The target was a transcription regulator PadR N-terminal domain-containing protein from Chloroflexota.

Target sequence: MPRHKRGWSIEGGHRREKRRTPLTVALVEPALLFLINKKERHGYALITALKELGITSIHPSVVYRTLRHMEALGWIDSEWDTENVQGPPRKVFKLSEQGKAAHQTWQEELAKAQKSIHILLEPASEK

Starting binder sequence: QRRRIRRLISLLRRIFIRVFGFDEEDFRDFIYDLASGGLSTIRDYFLSYPEDDDSVPEEDLEEFEEFFEEDLDDESLFEVILQL

Structure prediction before any mutation:
């Protein structure tokens, strides 16, 4: 039973399954907008910061694919930082004005989702 | 040393493209970013690899570890990376 879409099907023991759930993957884009809005970061720093937010078990390819998508939408800009005199340059990301608007839209959507999640987590009522 | 580092980069390319789903451009951006911290950063990435993610074959992880049993230097890594 492989997979990638069944985080809750994990049983203890010997099954080989990915822990990524559809919810975790859906949070990557808003989390990246949130992180880049706080400060400019290169891609590996964003991967580390996602783990610190509790968004774990995400392959770097998902992060970089999301960054490319956001760049194609005009939400973020990238620039090669050549100040690293001892190693290869790093691609650094910053929010555009469209990206700031996308971040704000996501904050509104997350607030709506938070209310829905709160309801889903309430104990059943027998009234 | 360079030849050995080229073999490491080929292994990483195989893992990231075929196993992790990178395309060539994403791999180049990622390896530039990852390698900018040197060989230790590359090793630390795989030491933090989630234990519940078995997508990378064990033989590839074993081959990866063998590269860090010898004294490779960051200068050689940077020279190889910059020519990609």
């Amino acid at each position: 039973m492989p997979r990638h879409k069944r985080g809750w099907s994990i049983e203890g023991g010997h099954r080989r399954e990915k822990r990524r759930t559809p919810l975790t993957v859906a949070l990557v884009e808003p989390a990246l907008l949130f992180l880049i809005n706080k400060k400019e970061r290169h891609g590996y720093a964003l991967i580390t910061a996602l783990k610190e937010l509790g968004i774990t078990s995400i392959h770097p390819s998902v992060v970089y694919r999301t960054l490319r998508h956001m760049e194609a939408l005009g939400w973020i800009d990238s620039e090669w930082d050549t100040e690293n005199v001892q190693g290869p340059p790093r691609k650094v990301f910053k929010l555009s004005e469209q990206g700031k608007a996308a971040h704000q839209t996501w904050q509104e959507e997350l607030a709506k989702a938070q209310k829905s999640i709160h309801i889903l987590l309430e104990p059943a009522s027998e009234k | 040393q360079r030849r050995r580092i080229r073999r490491l980069i080929s292994l990483l390319r195989r893992i990231f493209i075929r196993v992790f789903g990178f395309d060539e451009e994403d791999f180049r951006d990622f390896i530039y970013d990852l390698a900018s911290g040197g060989l230790s950063t590359i090793r630390d990435y795989f030491l933090s690899y989630p234990e519940d993610d078995d997508s990378v074959p064990e033989e590839d992880l074993e081959e990866f570890e063998e590269f860090f049993e010898e004294d490779l230097d960051d200068e050689s890594l940077f020279e190889v990376i910059l020519q990609l």

All structures and binding outcomes here were computed, not measured.

## Design 1

The substitution p.Asp53Tyr fell in a binder loop. The starting design had no reliable placement on the target, so Asp53 had no assignable contacts. It would seem that the substitution left predicted affinity higher, and this became the baseline. Tyr53 made no consistent contact with the target, so the interface did not explain the gain.

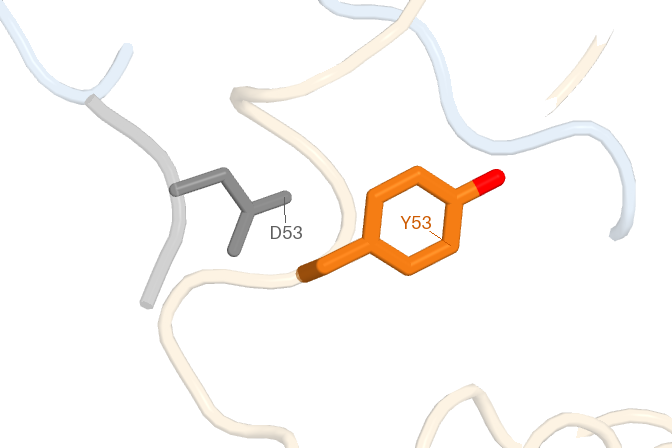
Close-up of p.Asp53Tyr with the old side chain gray and the new one orange; target residues, blue in close-ups, are too distant to appear here. In every panel, a dashed line is a polar contact in that particular model; the discussion ignores those that don't recur across predictions.

## Design 2

This design combined p.Glu51Lys and p.Phe78Lys. Loop residue Glu51 had grazed target Ser57, while Phe78, in helix 5, had rested on target Gly87 and Pro88. With the pair, the binder's modelled hold loosened greatly, and the baseline stood. No dependable binding position remained. Lysine was probably a poor replacement for a flat ring against proline, though the charge reversal at 51 may also have mattered.

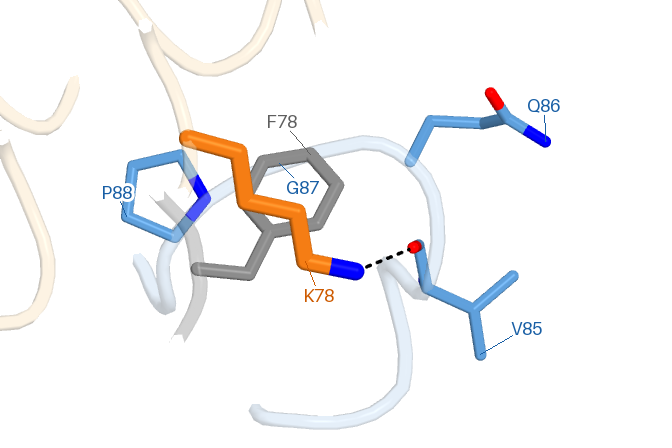
The p.Phe78Lys site with target Val85, Gln86, Gly87 and Pro88.

## Design 3

Next came p.Asp52Tyr and p.Ile81Tyr. Asp52, in a loop, had lain against target His59, and Ile81, in helix 5, had brushed target Pro88. If I had to sum up the prediction, it would be much worse, and neither was kept. The binder could no longer be placed with confidence. Either bulky ring might have crowded its site.

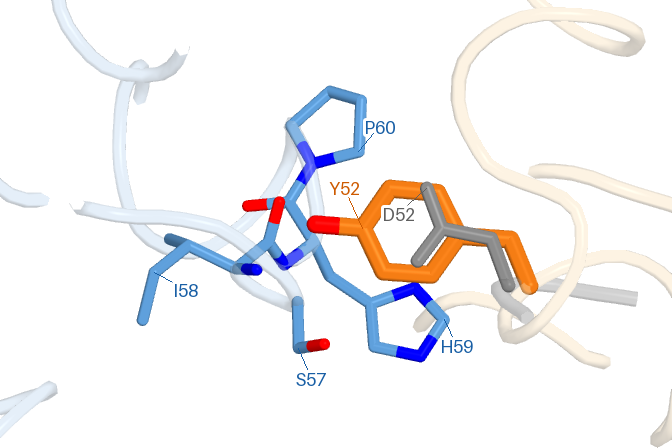
The p.Asp52Tyr site with target Ser57, Ile58, His59 and Pro60.

## Design 4

The substitution p.Asp29Asn altered a helix 2 residue that had met target Tyr64 and formed a salt bridge with target Lys91. It would seem that this left computed affinity lower, so Asp29 stayed. The binder's placement became uncertain. Asparagine is nearly the same size as aspartate but neutral, suggesting that the negative charge mattered.

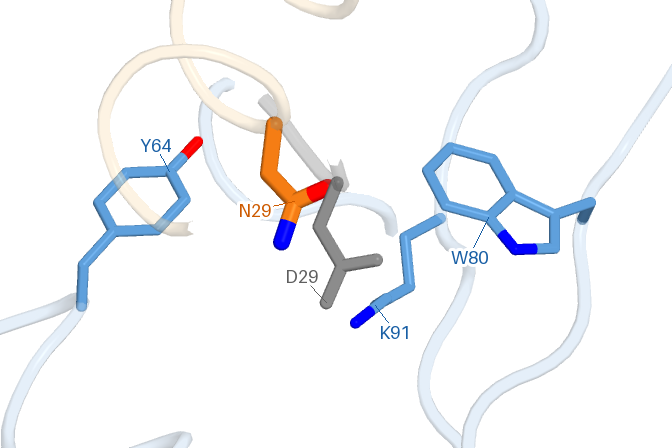
The p.Asp29Asn site with target Tyr64, Trp80 and Lys91.

## Design 5

Two loop substitutions were paired, p.Gly21Asp and p.Asp52Glu. Gly21 had skimmed target Arg65, and Asp52 had rested against target His59. With both, the predicted hold tightened, giving a new baseline.

Asp21 lightly touched target Ser61 and Arg65, and Glu52 hydrogen-bonded to His59. The binder shifted: its Phe30 reached target Tyr44, while its Thr41 left that ring and its Tyr49 left target Ile47. Glutamate's longer reach or the added acid near Arg65 could have helped, but neither was isolated.

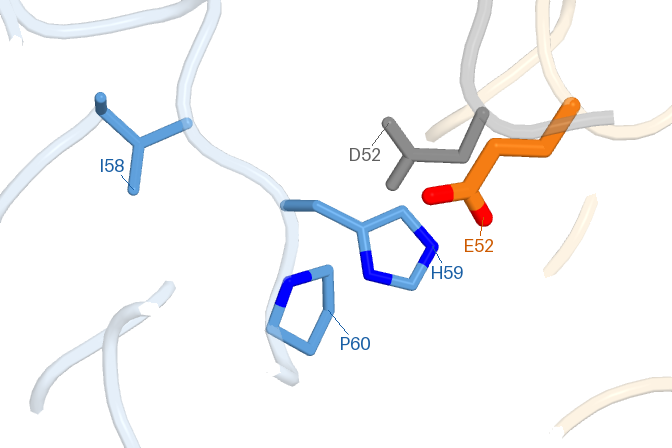
The p.Asp52Glu site with target Ile58, His59 and Pro60.

## Design 6

Both p.Asp26Glu and p.Phe30Leu lay in helix 2. Asp26 had contacted target Tyr64 and paired with target Arg68, and Phe30 had nestled among target Tyr44, Pro60 and Tyr64. In short, the prediction was far worse, and the baseline was retained. No trustworthy arrangement emerged. A longer acid may have misaligned the salt bridge, and leucine may have underfilled the aromatic patch.

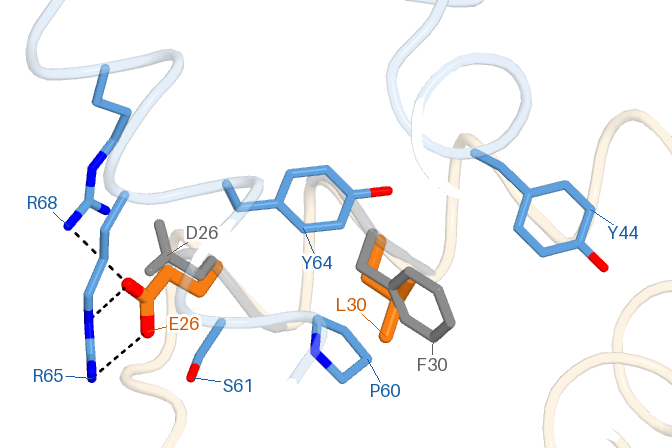
The p.Asp26Glu and p.Phe30Leu sites with target Tyr44, Pro60, Ser61, Tyr64, Arg65 and Arg68.

## Design 7

Here p.Phe30Leu was joined by p.Tyr45Phe in helix 3. Both old rings had touched target Tyr44 and Pro60, and Phe30 also Tyr64. It would seem that the pair left expected affinity lower, and it was dropped.

Phe45 kept its neighbors, but Leu30 reached only Tyr64. The binder moved, its Asp33 and Thr41 engaging Tyr44 while its Tyr32 and Ser36 lost contacts along target Pro88 to Arg90. Leucine's smaller surface was a plausible cause, though the missing hydroxyl at 45 could not be excluded.

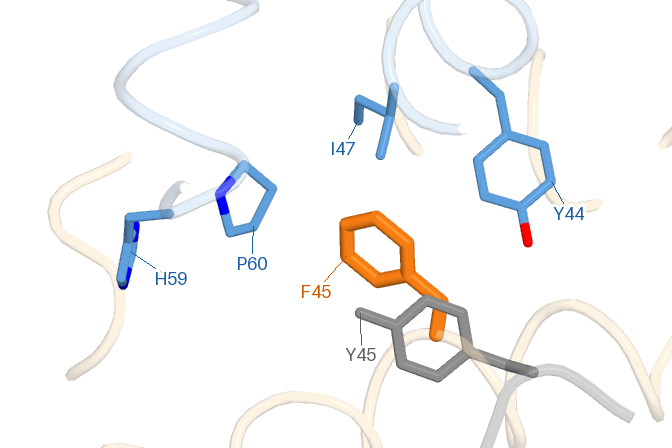
The p.Tyr45Phe site with target Tyr44, Ile47, His59 and Pro60.

## Design 8

This design carried p.Asp21Tyr and p.Phe78Leu. Asp21 had sat at the fringe of target Ser61 and Arg65, and Phe78 had covered target Gly87 and Pro88. With these substitutions, the modelled hold loosened sharply, leaving the baseline in place. The binder had no well-defined position. Losing either the acid near arginine or the ring against proline might have been responsible.

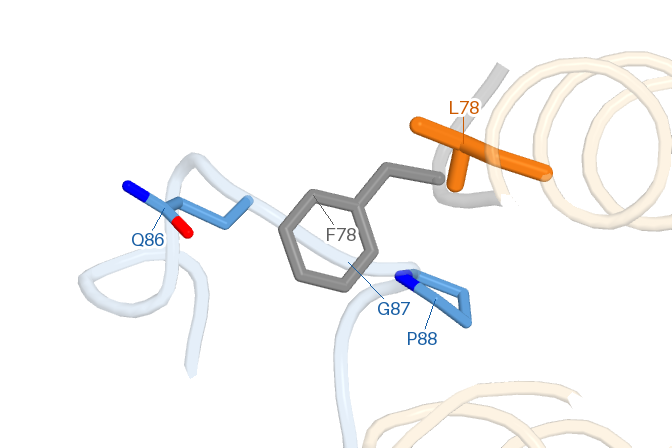
The p.Phe78Leu site with target Gln86, Gly87 and Pro88.

## Design 9

The substitutions were p.Ser48Asn, in helix 3, and p.Phe78Tyr. The backbone of Ser48 had hydrogen-bonded to target Lys51, and Phe78 had lain over target Gly87 and Pro88. In a word, the prediction was worse, and neither was carried forward.

Both new residues preserved those contacts. Elsewhere, binder Asp26 gained a salt bridge to target Arg65 but left Tyr64, and binder Ile81 left Pro88. These changes did not clearly explain the decline.

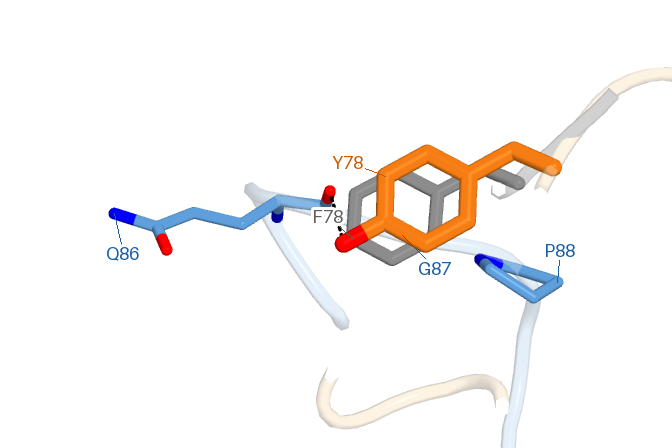
The p.Phe78Tyr site with target Gln86, Gly87 and Pro88.

## Design 10

Together, p.Phe30Tyr and p.Phe78Tyr added a hydroxyl to each ring. Phe30 had faced target Tyr44, Pro60 and Tyr64, and Phe78 the target's Gly87 and Pro88. It would seem that this left predicted affinity far lower, so both phenylalanines stayed. The binder's position became unreliable. Since Tyr78 had allowed a defined complex in design 9, suspicion fell on Tyr30, whose hydroxyl may have fitted poorly in a nonpolar patch.

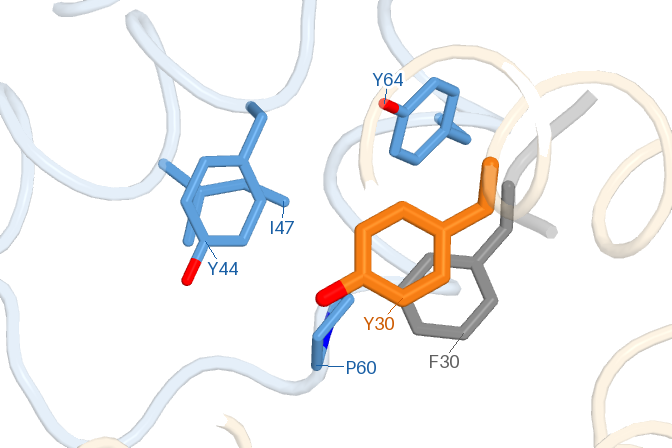
The p.Phe30Tyr site with target Tyr44, Ile47, Pro60 and Tyr64.

## Design 11

This design paired p.Ser36Arg, in helix 2, with p.Glu51Ser. Ser36 had touched target Pro88 and hydrogen-bonded to target Arg90, while Glu51 had formed a salt bridge with target Lys18. With the pair, the computed hold loosened greatly, and the baseline stood.

Arg36 bonded to the Pro88 backbone and lay against Pro88 and Arg90, bringing positive charges together. Ser51 had no lasting partner. The binder shifted, gaining some contacts but losing its Tyr32 bond to the target's Pro89 backbone. Repulsion was a likely, though unisolated, contributor.

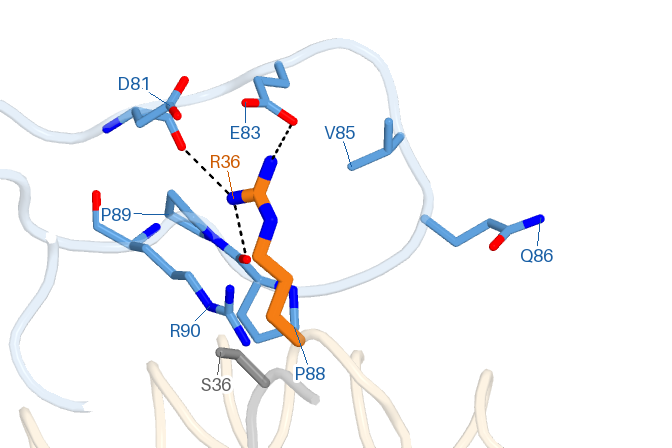
The p.Ser36Arg site with nearby target residues, including Pro88, Pro89 and Arg90.

## Design 12

Two neighboring loop acids were shortened by p.Glu51Asp and p.Glu52Asp. Glu51 had paired with target Lys18, and Glu52 had hydrogen-bonded to target His59. If I had to sum up the prediction in a word, it would be better, and this became the baseline.

Asp51 lacked a stable partner, and Asp52 only grazed His59. Binder Phe20, Asp33 and Thr41 gained contacts with target Pro60, Arg90 and Tyr44, respectively, while binder Phe30 left Tyr44 and Ser36 lost its Arg90 bond. The benefit seemed indirect, and the Lys18 bridge dispensable.

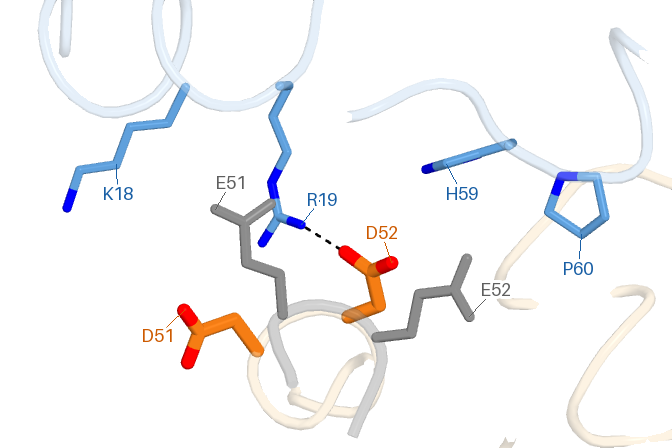
The p.Glu51Asp and p.Glu52Asp sites with target Lys18, Arg19, His59 and Pro60.

## Design 13

The substitution p.Phe68Leu changed a helix 4 residue that had no persistent target contact. It would seem that this left modelled affinity lower, so Phe68 was kept. Leu68 also stayed clear of the target, and binder Tyr49 gained a hydrogen bond to target Lys51. The contacts did not explain the loss; the ring may have supported the binder's own fold.

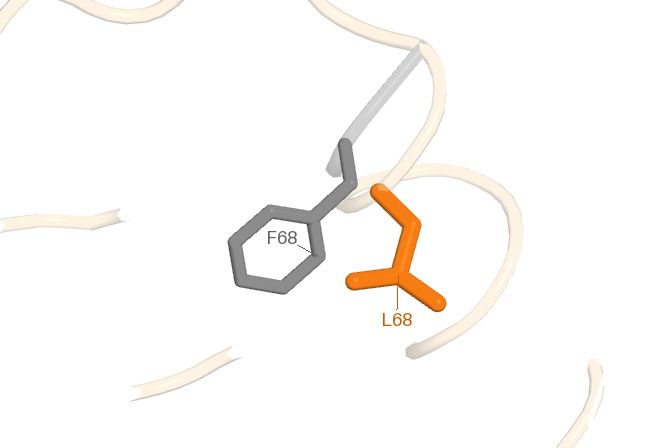
The p.Phe68Leu site, with no target residue near enough to draw.

## Design 14

This design combined the loop substitutions p.Phe22Asn and p.Asp52Glu. Phe22 had pressed against target Pro60 and Ser61, and Asp52 had brushed target His59. With both, the expected hold loosened greatly, and the baseline was unchanged.

Asn22 only skimmed target Ser61 and Arg65, while Glu52 rested on His59. The binder shifted, its Phe20 losing Pro60 and a backbone bond to Ser61, and its Asp26 leaving target Tyr64. Earlier baselines had carried Glu52, so losing the ring at 22 was the likelier cause.

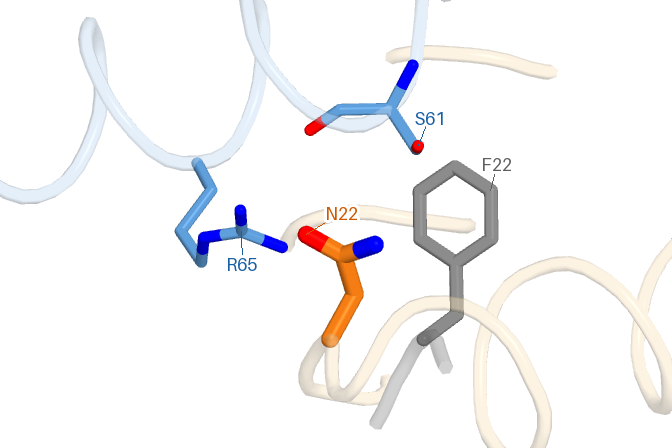
The p.Phe22Asn site with target Ser61 and Arg65.

## Design 15

Next were p.Asp21Gly and p.Ile81Val. Asp21 had lightly touched target Ser61 and Arg65, and Ile81 had leaned on target Pro88. Put briefly, the prediction was much worse, and both were discarded.

Gly21 made a backbone hydrogen bond to Arg65, and Val81 still met Pro88. The binder moved, forming new polar contacts, but its Phe20 lost target Pro60 and its Tyr32 lost target Pro89. A more flexible loop or a smaller side chain at 81 might have unsettled the fit.

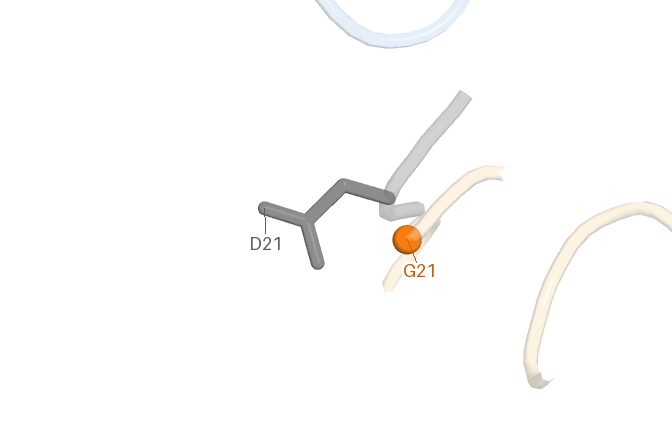
The p.Asp21Gly site, with no target residue near enough to draw.

## Design 16

The substitution p.Tyr45Glu replaced a helix 3 ring that had rested on target Tyr44 and Pro60. It would seem that this left predicted affinity higher, and it became the baseline.

Glu45 stayed against Tyr44, hydrogen-bonded to it and formed a salt bridge with target Lys51. Binder Phe30 regained Tyr44, Tyr49 reached Pro60, and Asp52 bonded to target His59. Glutamate probably suited this spot because it could satisfy both polar partners while leaving room for neighboring rings.

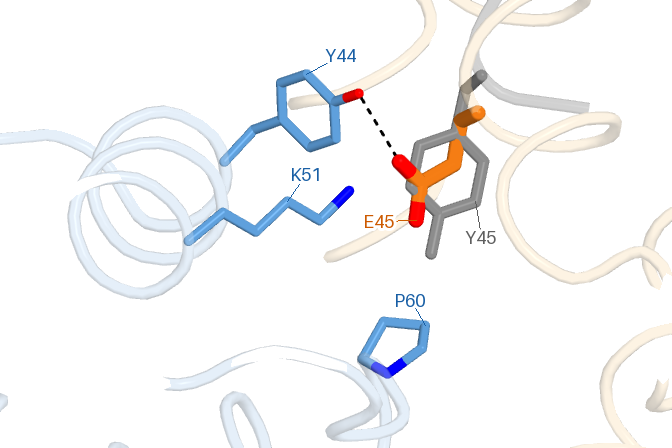
The p.Tyr45Glu site with target Tyr44, Lys51 and Pro60.

## Design 17

This design joined p.Glu45Ala with the loop substitution p.Tyr49Leu. Glu45 had engaged target Tyr44 and Lys51, and Tyr49 had lain against target Pro60. With the pair, the computed hold loosened sharply, and the baseline stood.

Ala45 still touched Tyr44 but lost both polar interactions, and Leu49 kept Pro60. The binder shifted, its Asp21 pairing with target Arg65 while its Phe20, Phe30 and Ser36 left target Pro60, Ile47 and Pro88, respectively. Losing the acid probably hurt, though Leu49 may have shared the cost.

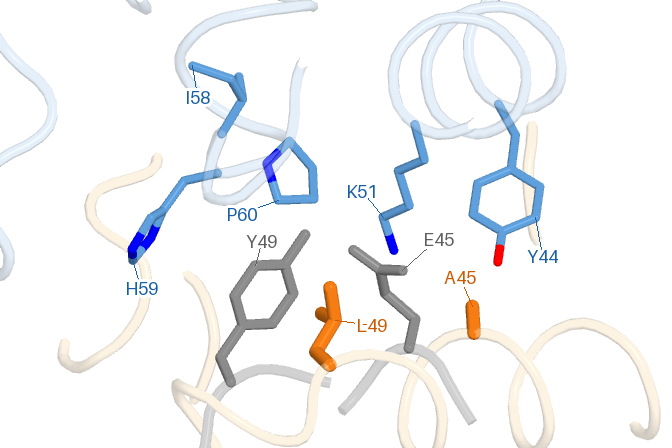
The p.Glu45Ala and p.Tyr49Leu sites with target Tyr44, Lys51, Ile58, His59 and Pro60.

## What the predictions favored

Design 16 was the best overall, with a confidently modelled interface and far better predicted binding than the start. It carried p.Gly21Asp, p.Tyr45Glu, p.Glu51Asp and p.Asp53Tyr, with position 52 restored to aspartate.

Final binder sequence: QRRRIRRLISLLRRIFIRVFDFDEEDFRDFIYDLASGGLSTIRDEFLSYPDDYDSVPEEDLEEFEEFFEEDLDDESLFEVILQL

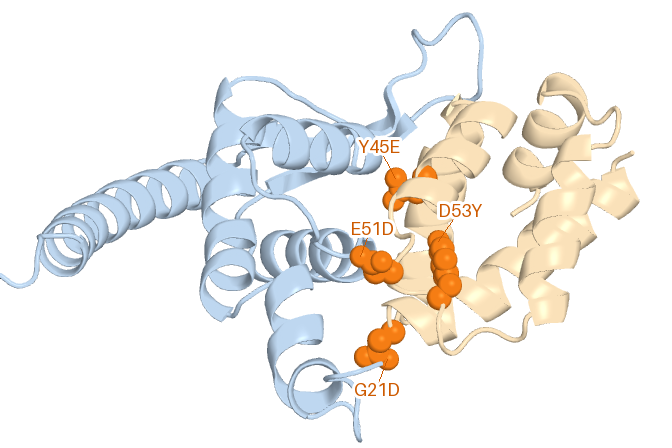
The final complex, with the target pale blue, the binder pale orange and side chains differing from the start shown as orange spheres.

The predictions favored nonpolar cover for two target surfaces. Binder Phe30 spanned Tyr44, Ile47, Pro60 and Tyr64, supported by Phe20, Phe22 and Tyr49 around Pro60 and by Leu34 and Thr41 on Tyr44. Binder Phe78, Ile81 and Leu82 covered the target's Pro88 loop, with Tyr32 and a small Ser36 engaging the adjoining Pro89 and Arg90.

Around these patches, the predictions favored acids: binder Glu25, Asp26 and Asp29 facing target Arg68, Asp33 at Tyr64, Glu45 at Tyr44 and Lys51, and Asp52 at His59. Single substitutions supported the acids at 29 and 45, as well as Tyr53 and Phe68 away from the interface.

The predictions disfavored neutralizing those two acids. On the weaker evidence of paired substitutions, they also disfavored replacing the binder's phenylalanines at 22, 30 and 78, even with tyrosine at the latter two, removing Asp21, or placing a positive charge beside target Arg90.